The target is a PD-(D/E)XK endonuclease-like domain-containing protein from Archaeoglobus, or possibly one domain of it. Its binding site spans several helices, with neighbouring loops and a short piece of strand.

Target sequence: MKLSRLKRKHKRVISVGKIAEQFWCEMKVELKLLYDIKPSNALVRKGKRIHDEISGKASLPRPKNFIDWLGGQIYFTNLSIESFLKSGLGREVFLVTKVDGDGWRWYLSGSIDEIRKKGGRTQVVERKTRLREEVPENESHKVQGLLYHLMLDEARRQKVSRNVKRAYGVVERAAISKEFSQAVGMTERNVKAMLRTLDSKLPMIPELDEEVVVIYESQKTGERIGEVRFKAQREEIERILQFSREYWAGEREALKTRENWKCRFCEVRKYCL

The starting design is a 65-residue minibinder with three helices: MDYDFVLTPEAMDLQLRLYEAVQKGDVEAIKKLLEEAKNSKDSENLMKNFEFGLSFLLRKFYGIN

Predicted complex (target, then binder):
Amino acid sequence: MKLSRLKRKHKRVISVGKIAEQFWCEMKVELKLLYDIKPSNALVRKGKRIHDEISGKASLPRPKNFIDWLGGQIYFTNLSIESFLKSGLGREVFLVTKVDGDGWRWYLSGSIDEIRKKGGRTQVVERKTRLREEVPENESHKVQGLLYHLMLDEARRQKVSRNVKRAYGVVERAAISKEFSQAVGMTERNVKAMLRTLDSKLPMIPELDEEVVVIYESQKTGERIGEVRFKAQREEIERILQFSREYWAGEREALKTRENWKCRFCEVRKYCL
Amino acid sequence: MDYDFVLTPEAMDLQLRLYEAVQKGDVEAIKKLLEEAKNSKDSENLMKNFEFGLSFLLRKFYGIN
Repeated sequence: MKLSRLKRKHKRVISVGKIAEQFWCEMKVELKLLYDIKPSNALVRKGKRIHDEISGKASLPRPKNFIDWLGGQIYFTNLSIESFLKSGLGREVFLVTKVDGDGWRWYLSGSIDEIRKKGGRTQVVERKTRLREEVPENESHKVQGLLYHLMLDEARRQKVSRNVKRAYGVVERAAISKEFSQAVGMTERNVKAMLRTLDSKLPMIPELDEEVVVIYESQKTGERIGEVRFKAQREEIERILQFSREYWAGEREALKTRENWKCRFCEVRKYCL
Repeated sequence: MDYDFVLTPEAMDLQLRLYEAVQKGDVEAIKKLLEEAKNSKDSENLMKNFEFGLSFLLRKFYGIN
């Protein structure tokens, strides 16, 4: 499939994770568009072992289409926002947020790991696991956190129901699959109702704290290794979005990381010349 | 009539605890949460929340489909 067509899909809506990957290695992002890269089998096997021990060989309820998947995201987000409003902690907050630049509009999507109350304000927290027991310097993690801060701040003044419709185009014409609906009791009507509930609840979130926190936890023990904090500055965030968008708009070629150590474990190394 | 399951304080607590347990891969903690959901006065609602949450979180943390 031609690269320009593959990139065109991301000019309307893009995940924050994909933007963050551009700040790790933009060439890797491009190569992952061009080649069918399989996910890591080790992590998937661990997840399957957990499932088998809890549920035996029974199938998990699985989304069969985009609306099934969206319903799950919106359900968990409703729970998380309600928990945050009542107890000061919410985990897994999926948002779709409109952002405008000079001559363009973009919808950012992503799931914020955690939002928490801090001194009457709302703080965005990202959580990362590591095998190494040290706090890394990672621009990609910073970018992700800054964009989630923007998304949540803007979501307080937008309608997530409208953004979802605009970003994905066909929500009102799609239906939740019969299998998923029976397994979890979710319907298209429920998803629409939950989106409207989010529209009413998101404005209730207090003003955001200016710091975004990235917490690092040990993959071996689950214990906290440490954290880094970033001040959310509008100019820096706008430069991140403009830079990222230039690639997707075809205004420049993909940039390769200059940090050779990143290439040692790169899953697309064999395609990278 | 609108939803088969409801966001109650008990369901919210279950999902927050499940989030941590699945993230850590702590099978024993997950099994304990399953038993709590099964034995609750509101077990029908909590079991639906548990099954949905487990599936969602396993996909999030481990990439299974």

Every structure and binding effect here is computed, not measured. In each step, the replaced residues are the binder's, and the partners they touch are the target's.

The first step makes two replacements in helix 1, Tyr19→Arg and Gln23→Lys. Tyr19 lies against the target's Arg91 and Glu92, while Gln23 has no lasting partner. The result scores far above the starting design and becomes the running best. Arg19 packs against Phe76 and Glu92 and hydrogen-bonds to Ser80 and the Arg91 backbone, while Lys23 forms a salt bridge with Glu92. Long, positive side chains probably suit this acidic spot, though the credit is shared.

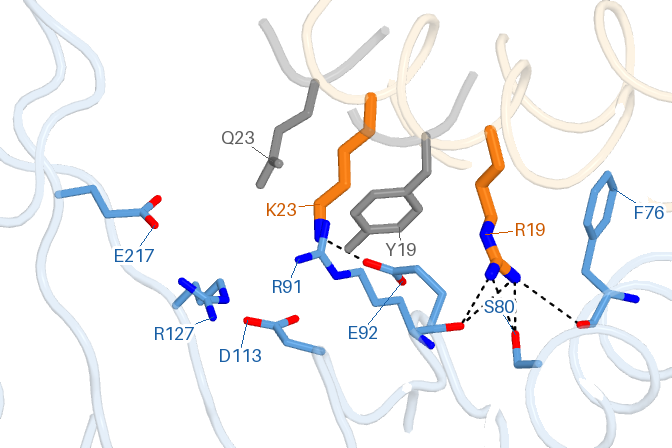
Tyr19→Arg and Gln23→Lys near Phe76, Ser80, Arg91 and Glu92, with old side chains gray, new ones orange and target residues blue. Only one of the repeated predictions is pictured each time, with dashes for its possible hydrogen bonds; the text counts only contacts that most of the models share.

Next come Glu20→Thr, Val27→Pro, Ser55→Gly and Leu58→Phe. Glu20 pairs with Arg91, Val27 touches Ile50 and Glu53, Ser55 hydrogen-bonds to the Pro61 backbone, and Leu58 meets Ile50 and His51. This design scores far below the running best. No reliable binding arrangement emerges, perhaps because proline and glycine tend to destabilize helices.

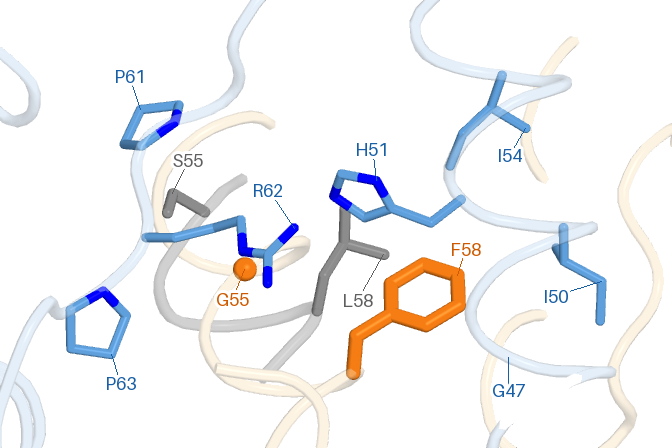
Leu58→Phe and Ser55→Gly beside the target's Ile50, His51 and Pro61.

Leu7→Met and Tyr62→Phe alter a loop residue resting on Tyr75 and Leu79, and a helix 3 ring lying across Leu43, Lys46, Gly47 and Ile50. The pair scores below the running best. Both new side chains keep the same partners, so the contacts offer little explanation.

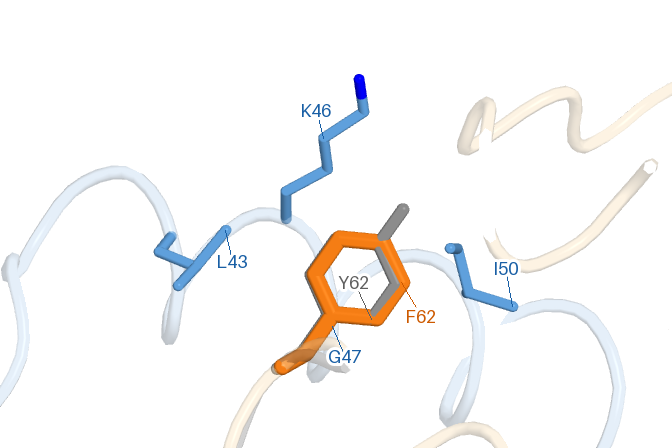
Tyr62→Phe with the target's Leu43, Lys46, Gly47 and Ile50.

The next step combines Ser55→Phe with Asn65→Glu. Ser55 sits against Leu60 and bonds to Pro61, and the terminal Asn65 bonds to Arg62 through a backbone group. The score falls far below the running best. Glu65 keeps its bond, and Phe55 touches more of the target, from Leu60 to Pro63 plus Phe180. However, serine's hydrogen bond is gone, as is one from binder Arg59 to Pro63, suggesting that the ring crowds this loop.

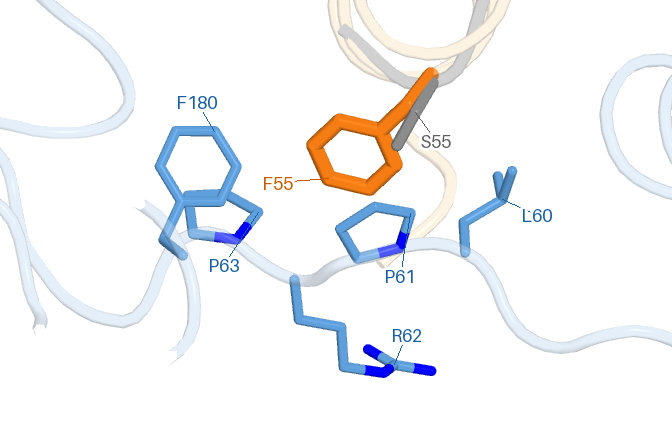
Ser55→Phe among the target's Leu60 to Pro63 and Phe180.

Leu7→Met returns with Arg19→Tyr, Lys23→Glu and Leu34→Ile. Leu7 rests on Tyr75 and Leu79, Arg19 and Lys23 engage the Glu92 patch, and Leu34 only grazes Ile54. Together they score far below the running best. Met7 adds Asn78 and Ile34 changes little, but Tyr19 loses arginine's hydrogen bonds. Glu23 swaps a salt bridge for a charge that Glu92 probably repels.

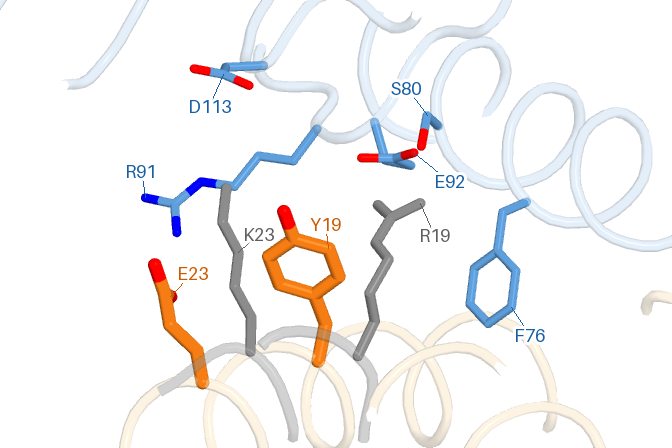
Arg19→Tyr and Lys23→Glu near the target's Ser80, Arg91 and Glu92.

Glu20→Phe, Lys23→Glu and Ser55→Thr replace the residues that bond to Arg91, Glu92 and Pro61, respectively. The outcome lies far below the running best. The binder shifts, bringing Phe20 and Glu23 to Thr129 and leaving Thr55 only brushing its loop. The two lost salt bridges may have helped hold helix 1 in place.

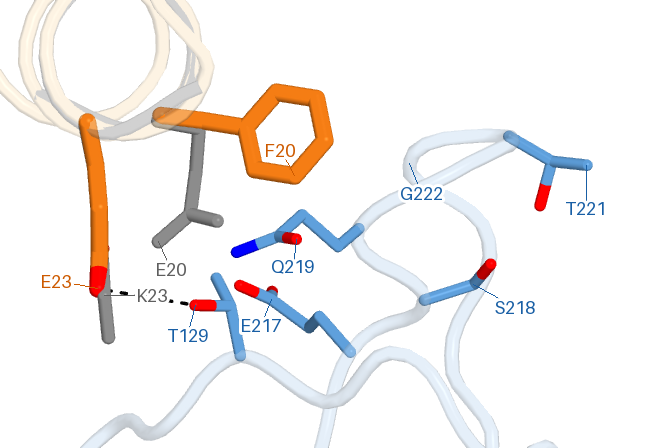
Glu20→Phe and Lys23→Glu near the target's Thr129, Ser218 and Gly222, with the old binder overlaid on the new pose.

In helix 3, Arg59→Ile and Phe61→Asn change a hydrogen-bond donor to the Pro63 backbone and a ring resting on Glu92. This version scores far below the running best. Ile59 still touches Pro63 but cannot make the bond, and Asn61 leaves Glu92. Binder Lys60 also loses its bonds to Gln73 and Ser111. Both replacements may be too short for their sites.

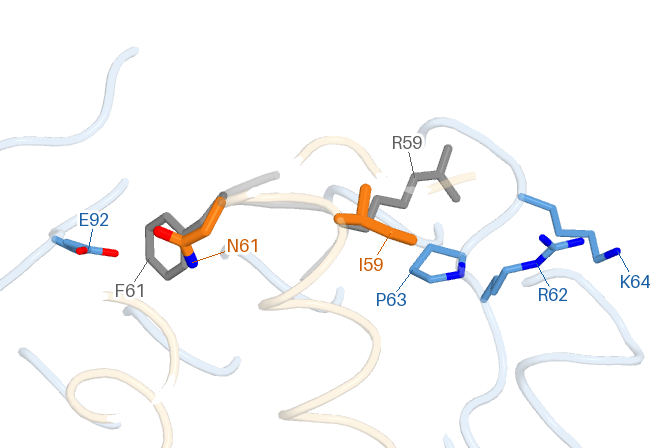
Arg59→Ile and Phe61→Asn near the target's Pro63 and Glu92.

Met1→Asn, Met12→Phe and Lys60→Tyr follow. Met1 has no stable contact, Met12 lies on Leu79 and Glu82, and Lys60 hydrogen-bonds to Gln73 and Ser111. The trio scores below the running best. Asn1 stays free, Phe12 adds Ser83, and Tyr60 bonds to Glu92 and Ser111. Removing a positive charge near Glu92 may outweigh these gains.

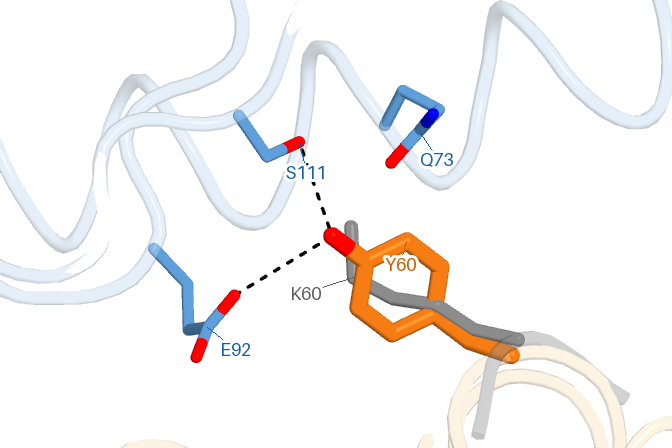
Lys60→Tyr with the target's Gln73, Glu92 and Ser111.

Another step brings Asp2→Leu, Ile30→Leu, Lys31→Ser and Phe52→Tyr. Asp2 and Lys31 form salt bridges with Arg189 and Glu53, Ile30 touches Ile54, and Phe52 nestles against Tyr75 and Met186. The design lands far below the running best, without a dependable pose. An added hydroxyl in the greasy pocket at position 52 could be costly, but the cause is unresolved.

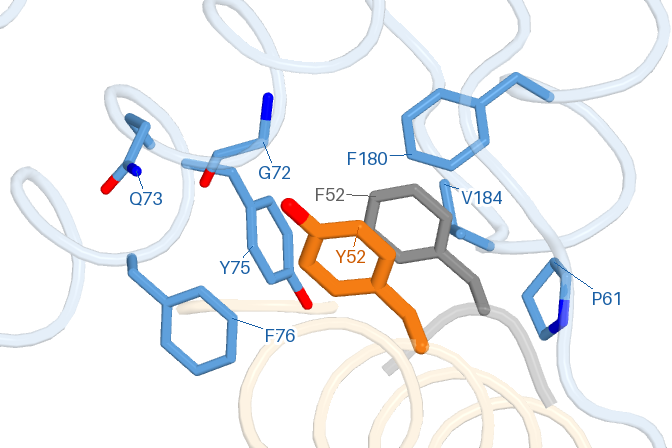
Phe52→Tyr among the target's Gly72, Tyr75, Phe76, Phe180 and Val184.

Tyr3→Trp enlarges a loop residue touching Met186, while Leu57→Ala trims a helix 3 residue touching Phe76. They score far below the running best. Trp3 reaches Tyr75, Asn190 and Met194, but Ala57 has no lasting contact. Lost hydrophobic packing on Phe76 is a plausible cost.

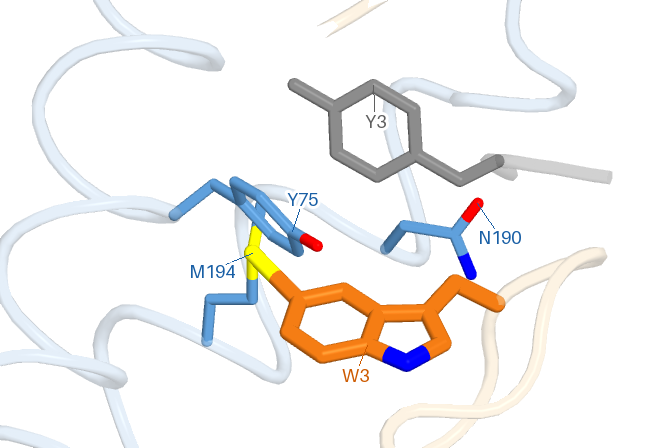
Tyr3→Trp near the target's Tyr75, Asn190 and Met194, with the old binder overlaid on the new pose.

Now come Asp2→Ser, Asn49→His, Arg59→Tyr and Phe61→Tyr. Asp2 pairs with Arg189, Asn49 bonds to Tyr75, Arg59 bonds to Pro63, and Phe61 rests on Glu92. This combination scores above the running best and takes its place. Ser2 gives up the salt bridge, while His49 both bonds to and packs against Tyr75. Tyr59 lies on Pro63 and Trp69, and Tyr61 adds a hydrogen bond to Glu92. Aromatic packing may compensate for arginine's lost bond in a way the earlier isoleucine cannot.

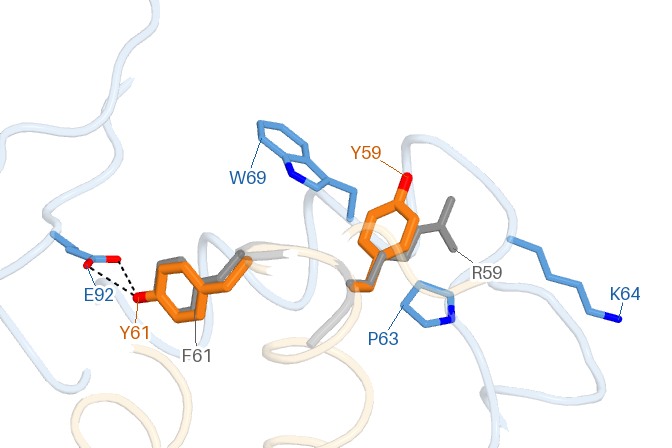
Arg59→Tyr and Phe61→Tyr beside the target's Pro63, Trp69 and Glu92.

Glu51→Val, Ile64→Val and Asn65→Ser come next. Glu51 grazes Ala183 and Val184, Ile64 touches Gly47, Lys48 and Arg62, and Asn65 brushes Arg62 and Pro63. Scoring above the running best, this design is carried forward. Val51 packs against Pro61, Val64 keeps Gly47 and Lys48, and Ser65 remains peripheral. Binder Ser55 also gains Phe180. Exchanging a charge for a compact nonpolar group beside the proline may explain the gain.

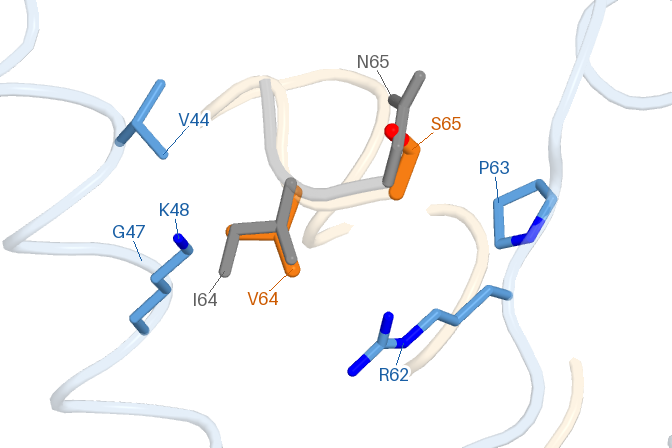
Ile64→Val and Asn65→Ser near the target's Gly47, Lys48, Arg62 and Pro63.

Phe5→Tyr, Arg19→Tyr and Leu54→Phe follow. Phe5 sits on Tyr75, Gly185 and Met186, Arg19 bonds to Ser80 and Arg91, and Leu54 touches Ile54 and Leu60. The result scores far below the running best. Phe54 gains Ile50 and His51, but Tyr5 pulls away and Tyr19 lacks arginine's bonds. Binder Lys23 also trades Glu92 for Asp113, so the cost probably has several sources.

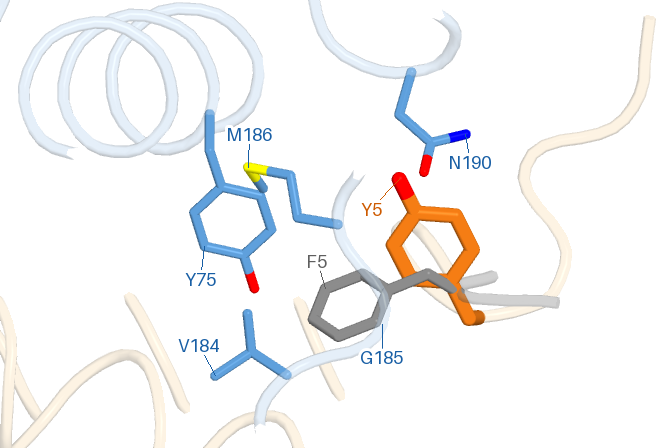
Phe5→Tyr near the target's Tyr75, Gly185, Met186 and Asn190.

Phe5→Ser, Val27→Asn and Phe56→Gln make three nonpolar positions polar. Phe5 lies by Tyr75 and Met186, Val27 by Ile50 and Glu53, and Phe56 against Trp69, Gly72, Gln73 and Phe76. The score comes in below the running best. Ser5 loses contact, Asn27 bonds to Glu53, and Gln56 touches Gly72 and bonds to the Asp68 backbone. The new bonds apparently do not repay the lost hydrophobic packing.

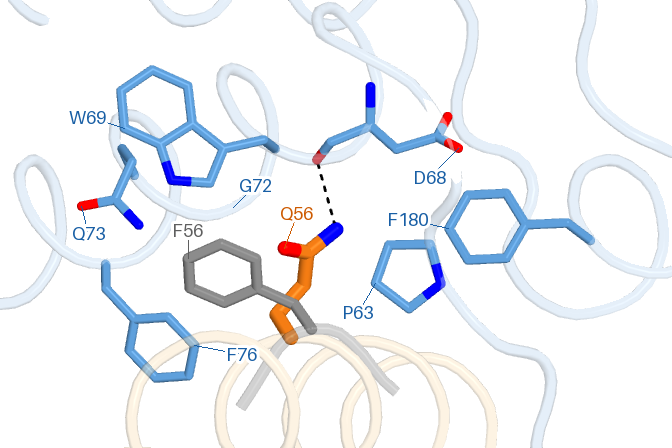
Phe56→Gln among the target's Asp68, Trp69, Gly72, Gln73 and Phe76.

Gln15→Gly, Arg19→Tyr, Lys31→Ala and Gly53→Ala arrive together. Gln15 bonds to Tyr75 and touches Phe76 and Leu79, Arg19 bonds to Ser80 and Arg91, Lys31 pairs with Glu53, and Gly53 skims Phe76. This set scores below the running best. Ala53 packs against Phe76 and Tyr19 bonds to Asp113, but the original polar links at 15, 19 and 31 vanish, which probably matters more.

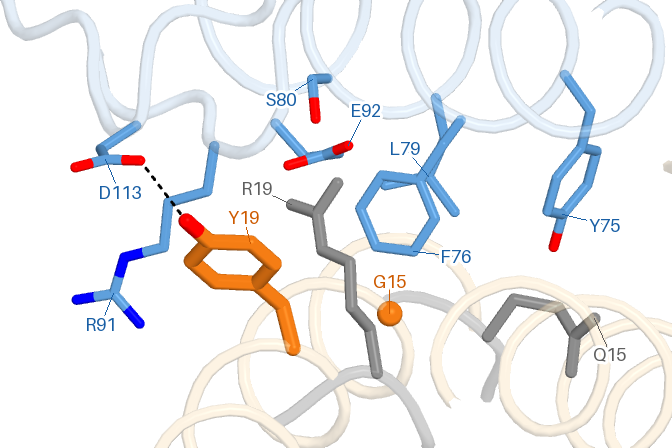
Arg19→Tyr and Gln15→Gly near the target's Tyr75, Phe76, Ser80 and Asp113.

Gln15→Val and Ser55→Ile replace the hydrogen-bond partners of Tyr75 and the Pro61 backbone. The design scores below the running best. Val15 keeps glutamine's packing partners and Ile55 touches Leu60, Pro61 and Pro63, yet neither can make the old bond. Binder Val51 and Leu54 also lose contact with that loop, hinting at crowding.

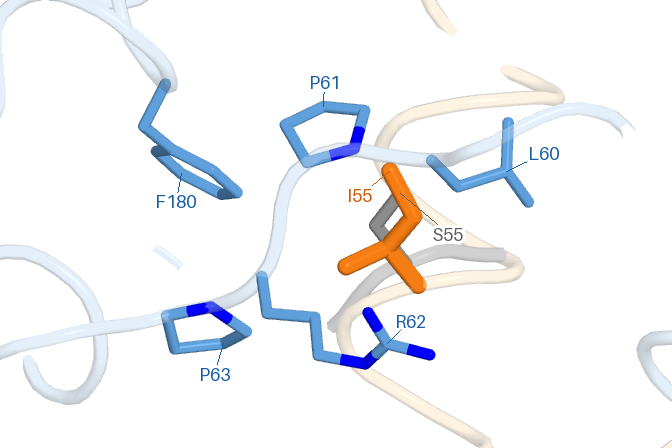
Ser55→Ile beside the target's Leu60, Pro61, Pro63 and Phe180.

With Met12→Leu, Gln15→Ala and Tyr61→Phe, the outgoing residues are one lying on Leu79 and Glu82 and two that bond to Tyr75 and Glu92. This variant falls below the running best. Leu12 keeps only Leu79, Ala15 keeps only packing on Tyr75, and Phe61 leaves Glu92. The two missing hydrogen bonds are a likely cause.

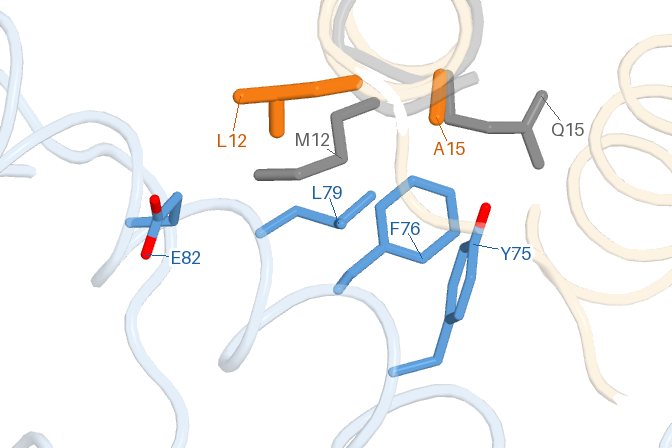
Gln15→Ala and Met12→Leu near the target's Tyr75, Phe76, Leu79 and Glu82.

Arg19→Gln, Lys24→Ile, Lys60→Met and Tyr62→Phe make up another step. Arg19 bonds to Ser80 and Arg91, Lys24 grazes Lys46, Lys60 engages Gln73 and Glu92, and Tyr62 covers the stretch from Leu43 to Ile50. The design scores far below the running best. Ile24 and Phe62 keep their partners, but Gln19 and Met60 lose the polar links. Removing two positive charges beside Glu92 is the most plausible explanation.

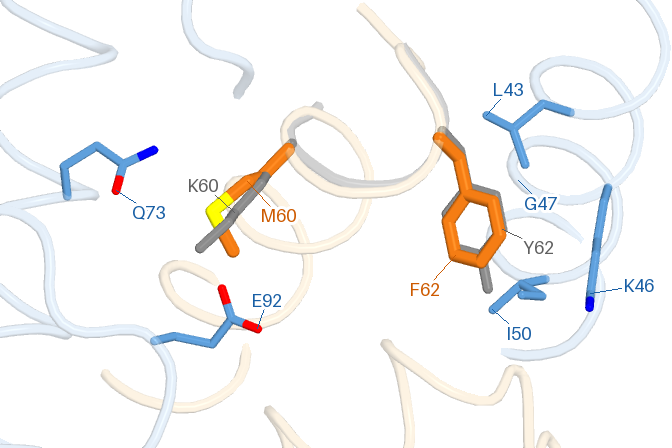
Tyr62→Phe and Lys60→Met with the target's Leu43, Lys46, Ile50, Gln73 and Glu92.

The best design overall carries Asp2→Ser, Tyr19→Arg, Gln23→Lys, Asn49→His, Glu51→Val, Arg59→Tyr, Phe61→Tyr, Ile64→Val and Asn65→Ser. It scores far above the start, and its interface is predicted with confidence.

Its sequence is: MSYDFVLTPEAMDLQLRLREAVKKGDVEAIKKLLEEAKNSKDSENLMKHFVFGLSFLLYKYYGVS

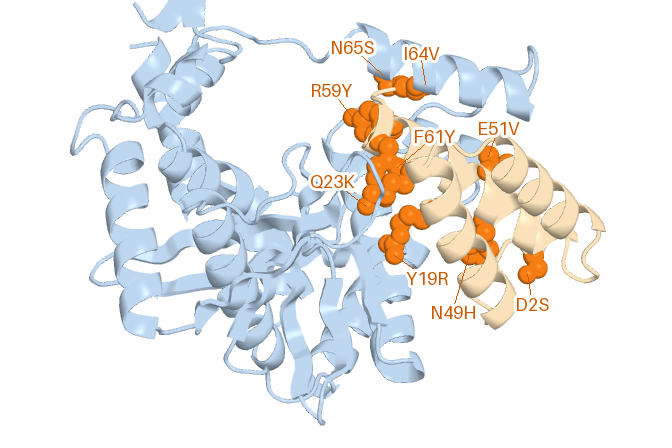
The final complex, with the target pale blue, the binder pale orange and side chains that differ from the start as orange spheres.

Because the replacements come in groups, preferences at single positions remain inferences. The predictions favor surrounding the target's Glu92 with positive charges and hydrogen-bond donors, namely binder Arg19, Lys23, Lys60 and Tyr61, while Glu20 pairs with target Arg91. They favor nonpolar packing by binder Phe5, Phe52, Phe56 and Leu57 around target Tyr75 and Phe76, with binder Gln15 and His49 bonding to Tyr75. Binder Val27, Ile30, Leu54, Leu58 and Tyr62 cover the target helix bearing Ile50 and Ile54. Along the target's Pro61 loop, the favored binder residues are a compact valine at 51, a small hydrogen-bonding serine at 55 and a tyrosine at 59.

The predictions argue against giving up Arg19, placing an acid at 23, enlarging Ser55, shrinking the hydrophobic anchors or putting proline or glycine into the helices. Extra contact area is generally not predicted to pay when it costs well-placed hydrogen bonds or salt bridges.